Designing a minibinder for 5'-deoxynucleotidase SO_2484

Target, SO_2484 from Shewanella oneidensis: MSHLFAHLARMKLIQRWPLMYNVRTENVQEHSLQVAMVAHALVIISNRKFGTTLDAHQATSLAIFHDASEILTGDLPTPVKYFNKEIEAEYKKIEAIAEQRMLDMVPDEFKEDYRSLFISDYADPTYKAIVKSADTLCAYLKCLEENRAGNTEFNTARKRLEAMLESNPNPAVKYFMDCFVPSFTLNLDEINKML

Starting binder, 64 residues: SENEALKEILRMFAELLEEPDFDVDFLQKLSKEFSRLFDAGVDPEEILEKAKEMLSEYKEARSQ

Computed backbone of the complex, before any changes:
């Protein structure tokens, strides 16, 4: 018997942006689904526009599980992680312990199928970078949605995330920004007319 | 120092995660309180004292 999926089901109970005034709250499970959709798109764009031969399914699977260990640690503050190199090292130890506990819940015959999904160091760096870019894009989209609802709480985060995306070396990210992001400033009636 | 306080808080998380029957509910509460105080600009040494208080209360509640 394994408790893995009972724990994974609790991803929907973890609030993202918990100290921000949110017009609509976001949990870790719905965030992970959006990251998976965006990571998939980044691979398709990369393959079709920029000549790569990446596996969109691998990026999608990695994205689905990339925050699963947060069911154990909670949403620890990212600014603490980058406080300095000593603190970063301690923070990474926590992440590694939580990741291993997730993998330990997988039945032995399936552990190799889940190792690269739960243990960050076992994931292919190319796909990790794509998922990280997708994660940053989704955080940016959240800020745009909150801004459209009239909420200024996310203004500083939006500017920081925009700068990170503008400096991202993956050309698929720029393509996504140019092609898909502008409609996040539009209402439902507007996106229905622009088919 | 701020550095030593933050390290001790993070080691507290690591130790709790390594417990054979770790308590996810307590870890989540501790994580939420840590985030709240840190984002509010509270001195890490004060955050550590709060974390120690929470841990002490948690251990008392678990004693049968």
């Amino acid at each position: 018997m394994s408790h893995l999926f009972a724990h994974l089901a609790r991803m929907k109970l973890i609030q993202r942006w918990p100290l921000m005034y949110n017009v609509r709250t976001e949990n870790v499970q719905e965030h992970s689904l959006q990251v998976a959709m965006v990571a998939h798109a980044l691979v398709i764009i990369s393959n079709r526009k920029f000549g790569t031969t990446l596996d969109a399914h691998q990026a999608t699977s990695l994205a689905i599980f990339h925050d699963a260990s947060e069911i154990l640690t909670g949403d620890l503050p990212t600014p603490v992680k980058y406080f300095n190199k000593e603190i970063e090292a301690e923070y990474k130890k926590i992440e590694a312990i939580a990741e291993q506990r997730m993998l330990d819940m997988v039945p032995d015959e399936f552990k190799e199928d889940y190792r690269s999904l739960f243990i960050s160091d076992y994931a292919d760096p190319t796909y990790k970078a794509i998922v990280k870019s997708a994660d940053t894009l989704c955080a940016y989209l959240k800020c745009l949605e909150e801004n459209r609802a009239g909420n200024t709480e996310f203004n500083t985060a939006r500017k920081r995330l925009e700068a990170m995306l503008e400096s991202n070396p993956n050309p698929a990210v720029k393509y996504f920004m140019d092609c898909f992001v502008p409609s996040f400033t539009l209402n439902l009636d507007e996106i229905n007319k622009m088919l | 120092s701020e550095n030593e306080a933050l390290k001790e808080i993070l080691r507290m998380f690591a130790e709790l995660l390594e417990e054979p029957d770790f308590d996810v509910d307590f870890l989540q509460k501790l994580s939420k309180e840590f985030s709240r105080l840190f984002d509010a600009g509270v001195d890490p040494e004060e955050i550590l004292e709060k974390a120690k208080e929470m841990l002490s209360e948690y251990k008392e509640a678990r004693s049968q």

The binder's first helix lies along a largely nonpolar target surface that includes Val80, Phe83, Ile87, Ile94 and Ile97. Its second helix follows target residues Glu70 to Val80 and reaches Leu19, while the connecting loop meets target Arg101. All structures and binding changes here are computed, and none is confirmed by measurement. Each variant makes replacements in the parent, the best binder so far.

1. Problem: What follows from changing leucine 10 to phenylalanine, glutamate 18 to arginine and serine 31 to threonine? Leu10 sits among target Val80, Glu90, Tyr91 and Ile94, Glu18 touches target Ile97, and Ser31 hydrogen-bonds to the target's Thr73 backbone. Solution: Predicted binding is essentially unchanged, and the parent stays. Phe10 adds target Leu76 and Ile87, and Thr31 adds packing, but losses along the binder's second helix may offset this.

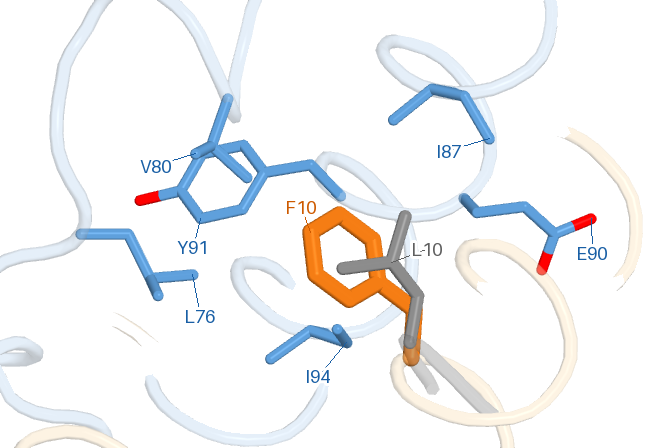
Leucine 10 to phenylalanine, with the old side chain gray, the new one orange, and target residues including Leu76, Val80 and Ile87 blue. The close-ups each come from a single predicted structure, whose polar contacts are dashed; a bond that most other predictions lack is treated as absent in the text.

2. Problem: What if leucine 10 to phenylalanine and glutamate 18 to arginine come with serine 35 to threonine and glutamate 49 to lysine? Ser35 touches target Pro77, and Glu49 has no steady partner. Solution: Computed binding goes down. Phe10 gains target Ile87 and Thr35 keeps Pro77, while binder Phe13 loses target Leu76. No single cause stands out.

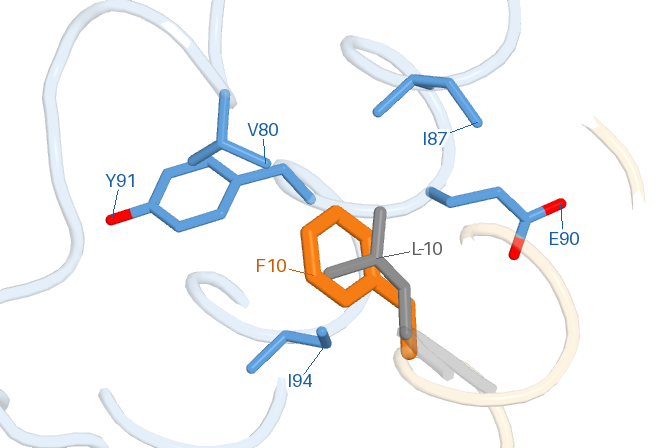
Leucine 10 to phenylalanine, beside target Val80, Ile87 and Tyr91.

3. Problem: How does the binder respond to changing leucine 17 to tyrosine and glutamate 19 to tyrosine? Both old residues hydrogen-bond through their backbones to target Arg101, and Leu17 rests against target Leu72 and Thr73. Solution: Predicted binding is greatly reduced, and the binder cannot be placed reliably. A ring may be too bulky at position 17, though either replacement could be responsible.

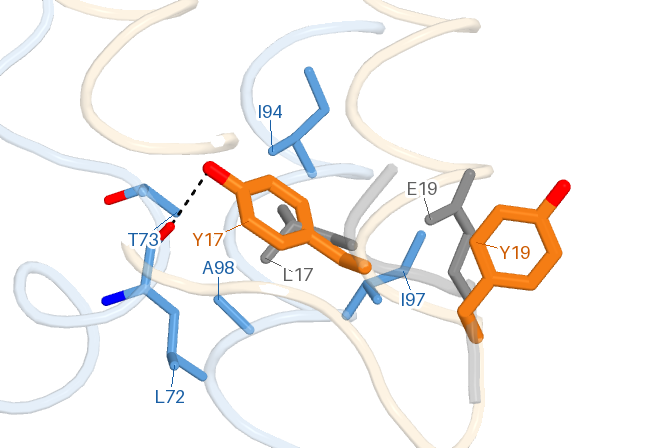
Leucine 17 and glutamate 19 to tyrosine, with target Leu72, Thr73 and Ile97.

4. Problem: What about arginine 11 to histidine, glutamate 18 to lysine, phenylalanine 22 to aspartate and arginine 36 to isoleucine? Arg11 forms a salt bridge with target Glu90, Glu18 meets target Ile97, Phe22 covers target Leu72 and Arg101, and Arg36 touches target Leu19. Solution: The set is expected to hurt. His11 hydrogen-bonds to target Glu90 and Asp22 pairs with target Arg101, perhaps too little to repay the lost aromatic packing and original salt bridge.

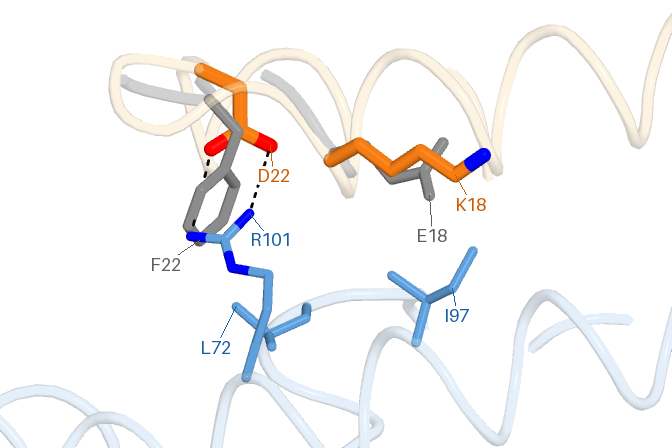
Phenylalanine 22 to aspartate and glutamate 18 to lysine, near target Leu72, Ile97 and Arg101.

5. Problem: What comes of glutamate 18 to arginine, beside target Ile97, with lysine 52 to arginine, which lacks steady target contact? Solution: Computed binding stays about level. Arg18 still touches target Ile97, suggesting that this contact uses the side chain's carbon stem regardless of charge.

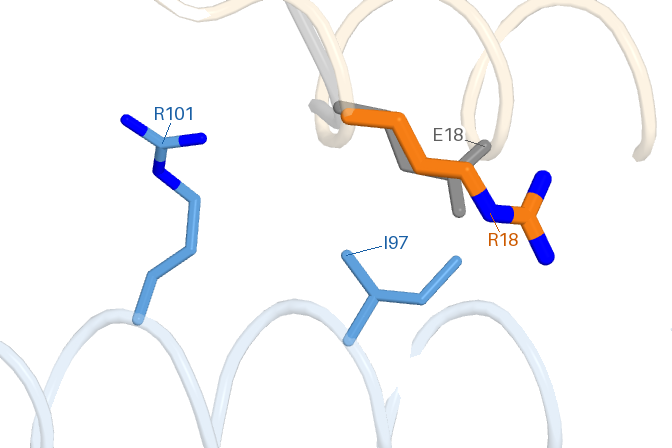
Glutamate 18 to arginine, with target Ile97 and Arg101.

6. Problem: How do leucine 10 to phenylalanine, glutamate 18 to lysine and glutamate 19 to aspartate combine? The old residues meet the target's Val80 pocket, Ile97 and Arg101, respectively. Solution: Predicted binding is reduced. All three keep their partners, and Phe10 adds target Ile87 as binder Leu6 loses it. The contacts do not clearly explain the decline.

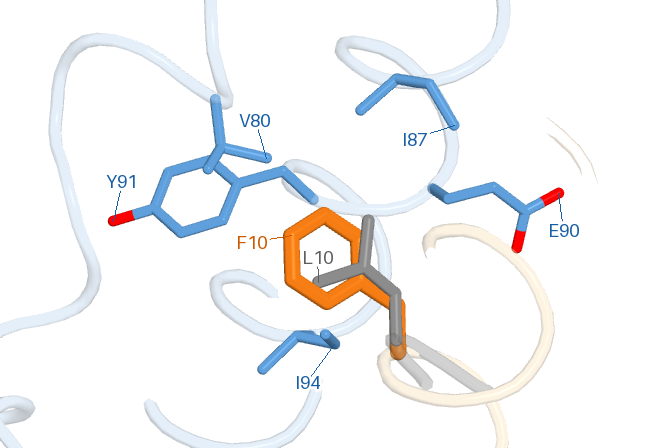
Leucine 10 to phenylalanine, among target Val80, Ile87 and Ile94.

7. Problem: What happens with glutamate 19 to aspartate, serine 31 to threonine and aspartate 39 to glycine? Their target partners are Arg101, Thr73 and Leu19, respectively. Solution: Computed binding goes up slightly, and this variant becomes the parent. Thr31 keeps the hydrogen bond and nestles against target Thr73, Gly74 and Leu76, while Asp19 and Gly39 only graze their partners. Threonine's extra methyl group may contribute, although variant 1 contains it without a net gain.

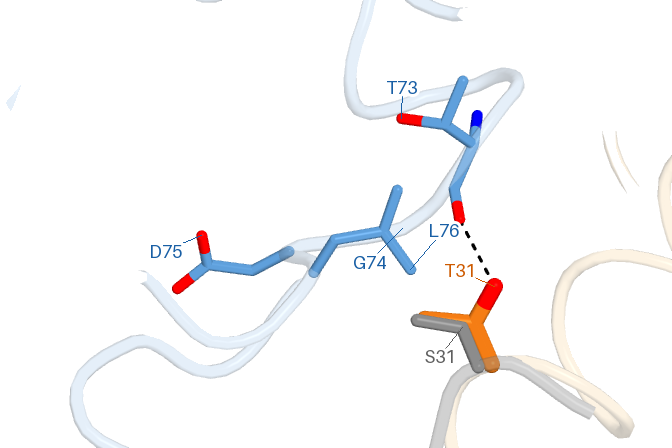
Serine 31 to threonine, beside target Thr73, Gly74 and Leu76.

8. Problem: How does this parent take leucine 10 to phenylalanine with serine 35 to threonine? Leu10 occupies its usual pocket, and Ser35 just brushes target Leu19, Asp75 and Pro77. Solution: Predicted binding hardly moves. Phe10 adds target Leu76 and Ile87, and Thr35 meets target Pro18, Leu19 and Pro77. Losing the salt bridge from binder Arg11 to target Glu90 may cancel these gains.

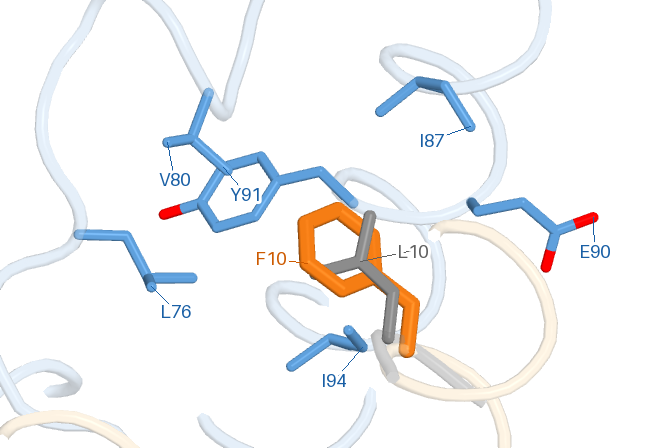
Leucine 10 to phenylalanine, with target Leu76, Ile87 and Glu90.

9. Problem: What results from asparagine 3 to alanine, arginine 11 to lysine, phenylalanine 34 to isoleucine and phenylalanine 38 to tyrosine? Asn3 hydrogen-bonds to target Asn84 and Glu86, Arg11 pairs with target Glu90, and both rings touch target Val80. Solution: Computed binding goes down slightly. Ala3 touches target Phe83 and Tyr38 adds target Pro79, but the hydrogen bonds and salt bridge vanish, and Ile34 scarcely reaches the target. Any of these losses could matter.

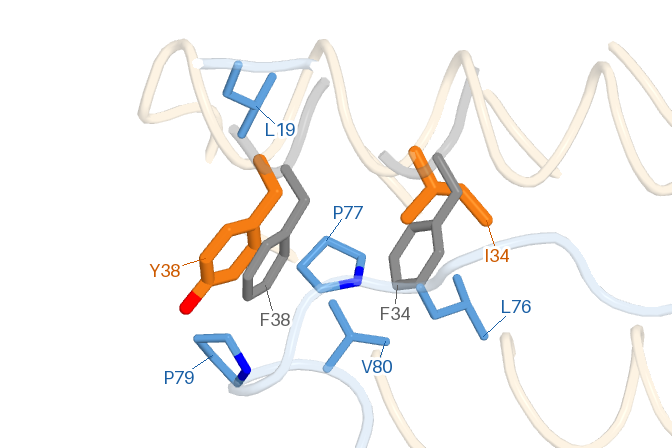
Phenylalanine 38 to tyrosine and phenylalanine 34 to isoleucine, near target Leu76, Pro79 and Val80.

10. Problem: What if phenylalanine 13 to tyrosine accompanies serine 35 to threonine? Phe13 lies against target Leu76 and Ile94, and Ser35 makes only glancing contacts. Solution: Predicted binding is about the same. Tyr13 keeps both partners and Thr35 reaches target Pro18, Leu19 and Pro77, but binder Arg11 again loses its salt bridge, possibly evening the balance.

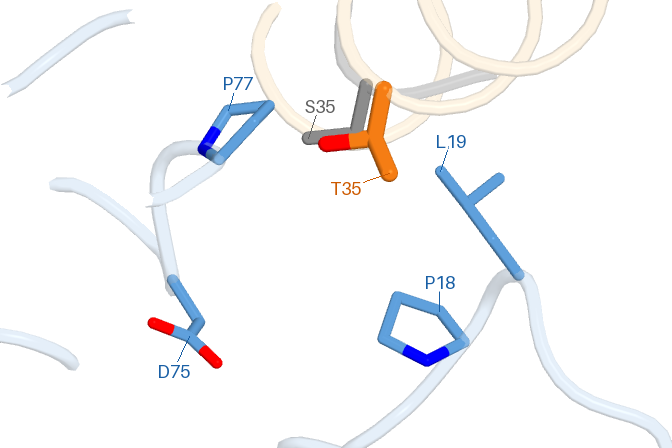
Serine 35 to threonine, beside target Pro18, Leu19 and Pro77.

11. Problem: And if alanine 14 to isoleucine accompanies serine 35 to threonine? Ala14 hardly reaches target Ile94 and Ile97, and Ser35 skims target Leu19 and Pro77. Solution: The pair is expected to help slightly and is carried forward. Ile14 rests against target Lys93, Ile94 and Ile97, and Thr35 against target Leu19 and Pro77. Since earlier Thr35 variants bring no gain, the likelier contributor is isoleucine filling a nonpolar gap.

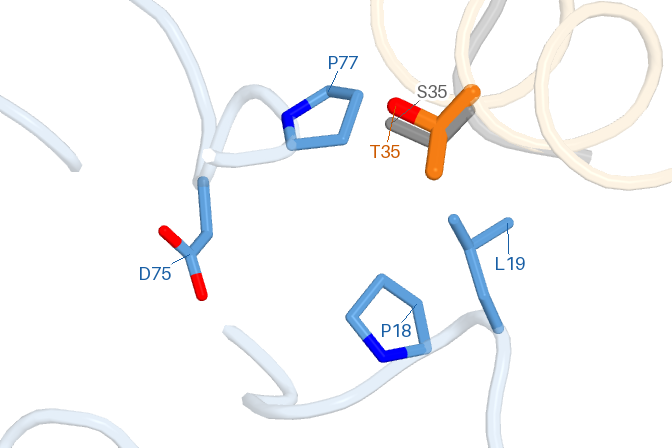
Serine 35 to threonine, with target Leu19, Asp75 and Pro77.

12. Problem: What do leucine 10 to phenylalanine, glutamate 18 to arginine and phenylalanine 38 to tyrosine do here? Leu10 now touches target Glu90 and Ile94, Glu18 meets target Ile97, and Phe38 covers target Pro77, Pro79 and Val80. Solution: Computed binding holds roughly steady. Phe10 adds target Val80, Ile87 and Tyr91, while Tyr38 gives up both prolines, which may be an even trade.

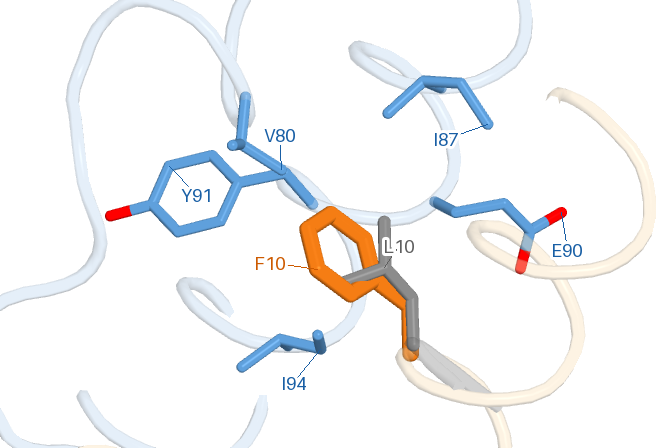
Leucine 10 to phenylalanine, among target Val80, Ile87 and Tyr91.

13. Problem: What is the effect of leucine 10 to tyrosine, phenylalanine 22 to tryptophan and glutamine 28 to threonine? Leu10 meets target Glu90 and Ile94, Phe22 covers target Leu72 and Arg101, and Gln28 hydrogen-bonds to the target backbone at Glu70 and Ile71. Solution: Predicted binding is sharply reduced. Both new rings gain contacts, and Tyr10 hydrogen-bonds to the target's Val80 backbone, but Thr28 loses glutamine's bonds, probably because it is too short. That is a plausible cause, although the larger rings may also fit poorly.

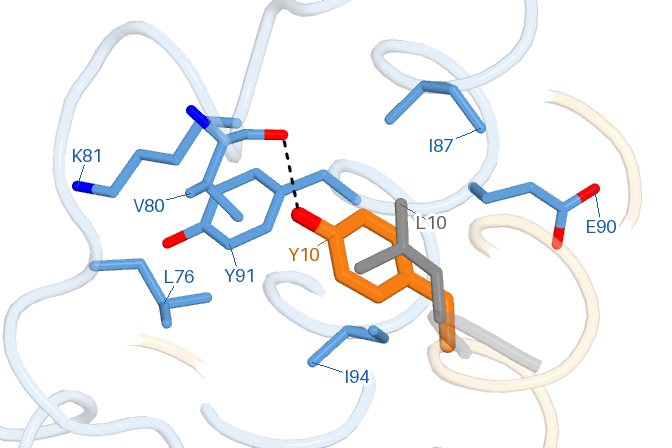
Leucine 10 to tyrosine, near target Val80, Lys81 and Tyr91.

14. Problem: How do leucine 10 to phenylalanine, phenylalanine 13 to tyrosine, leucine 27 to methionine and phenylalanine 38 to tyrosine fare together? Leu10 and Phe13 share target Ile94, Leu27 touches target Thr73, and Phe38 covers target Pro77, Pro79 and Val80. Solution: Predicted binding is improved, giving a new parent. Phe10 fills out its pocket, both it and Tyr13 reach target Leu76, and Tyr38 trades the prolines for target Leu19. Met27, the only previously untried replacement, keeps target Thr73. Its flexibility or the combined rings could explain the gain.

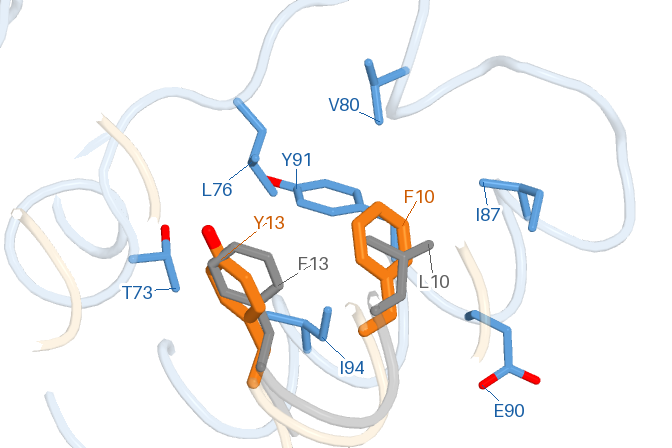
Leucine 10 to phenylalanine and phenylalanine 13 to tyrosine, with target Leu76, Val80 and Ile94.

15. Problem: What about arginine 11 to glutamine, phenylalanine 34 to valine, aspartate 43 to serine and arginine 62 to methionine? Only Phe34 has steady target partners, Leu76 and Val80. Solution: Computed binding is practically unchanged, so the parent stays. Val34 keeps target Leu76 but loses Val80, perhaps tolerably because binder Phe10 and Tyr38 still cover it.

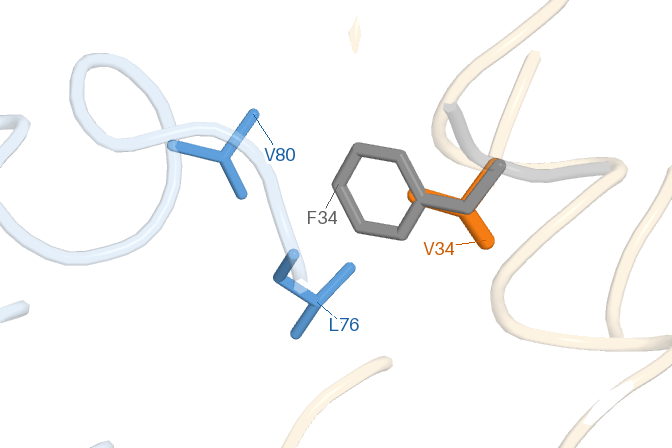
Phenylalanine 34 to valine, beside target Leu76 and Val80.

The best design is variant 14, which inherits the replacements of variants 7 and 11 and is predicted to bind far better than the start: SENEALKEIFRMYIELLEDPDFDVDFMQKLTKEFTRLYGAGVDPEEILEKAKEMLSEYKEARSQ

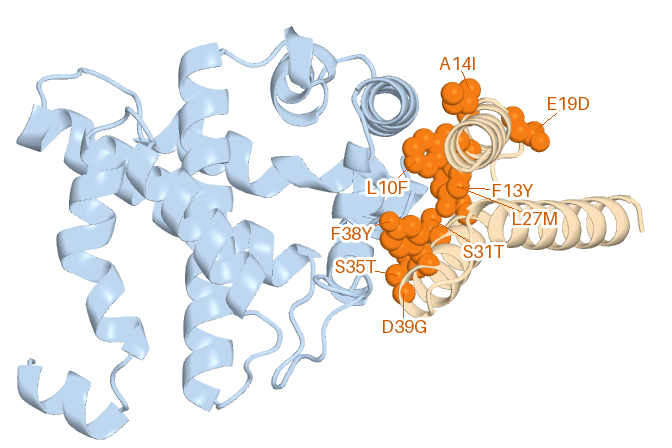
The final complex, with the target pale blue, the binder pale orange, and side chains that differ from the start as orange spheres.

For this target, the predictions favor broad nonpolar coverage anchored by hydrogen bonds. On the binder's first helix, that means aromatic Phe10 and Tyr13 near target Leu76 and Ile94, with branched, nonpolar Ile14 and Leu17 along target Ile94 and Ile97. In the loop, Phe22 covers target Leu72 and Arg101. On the second helix, Gln28 and Thr31 bond to the target backbone, while flexible Met27, compact Thr35 and aromatic Tyr38 add packing. These preferences emerge in combinations, and Phe10 appears in several variants with no predicted gain.

The predictions disfavor sets that put tyrosines at binder positions 17 and 19, put aspartate at 22, or shorten Gln28 while enlarging residues 10 and 22. More mildly, they disfavor the set that removes Asn3's hydrogen bonds. No variant with a positive charge at binder position 18 improves computed binding.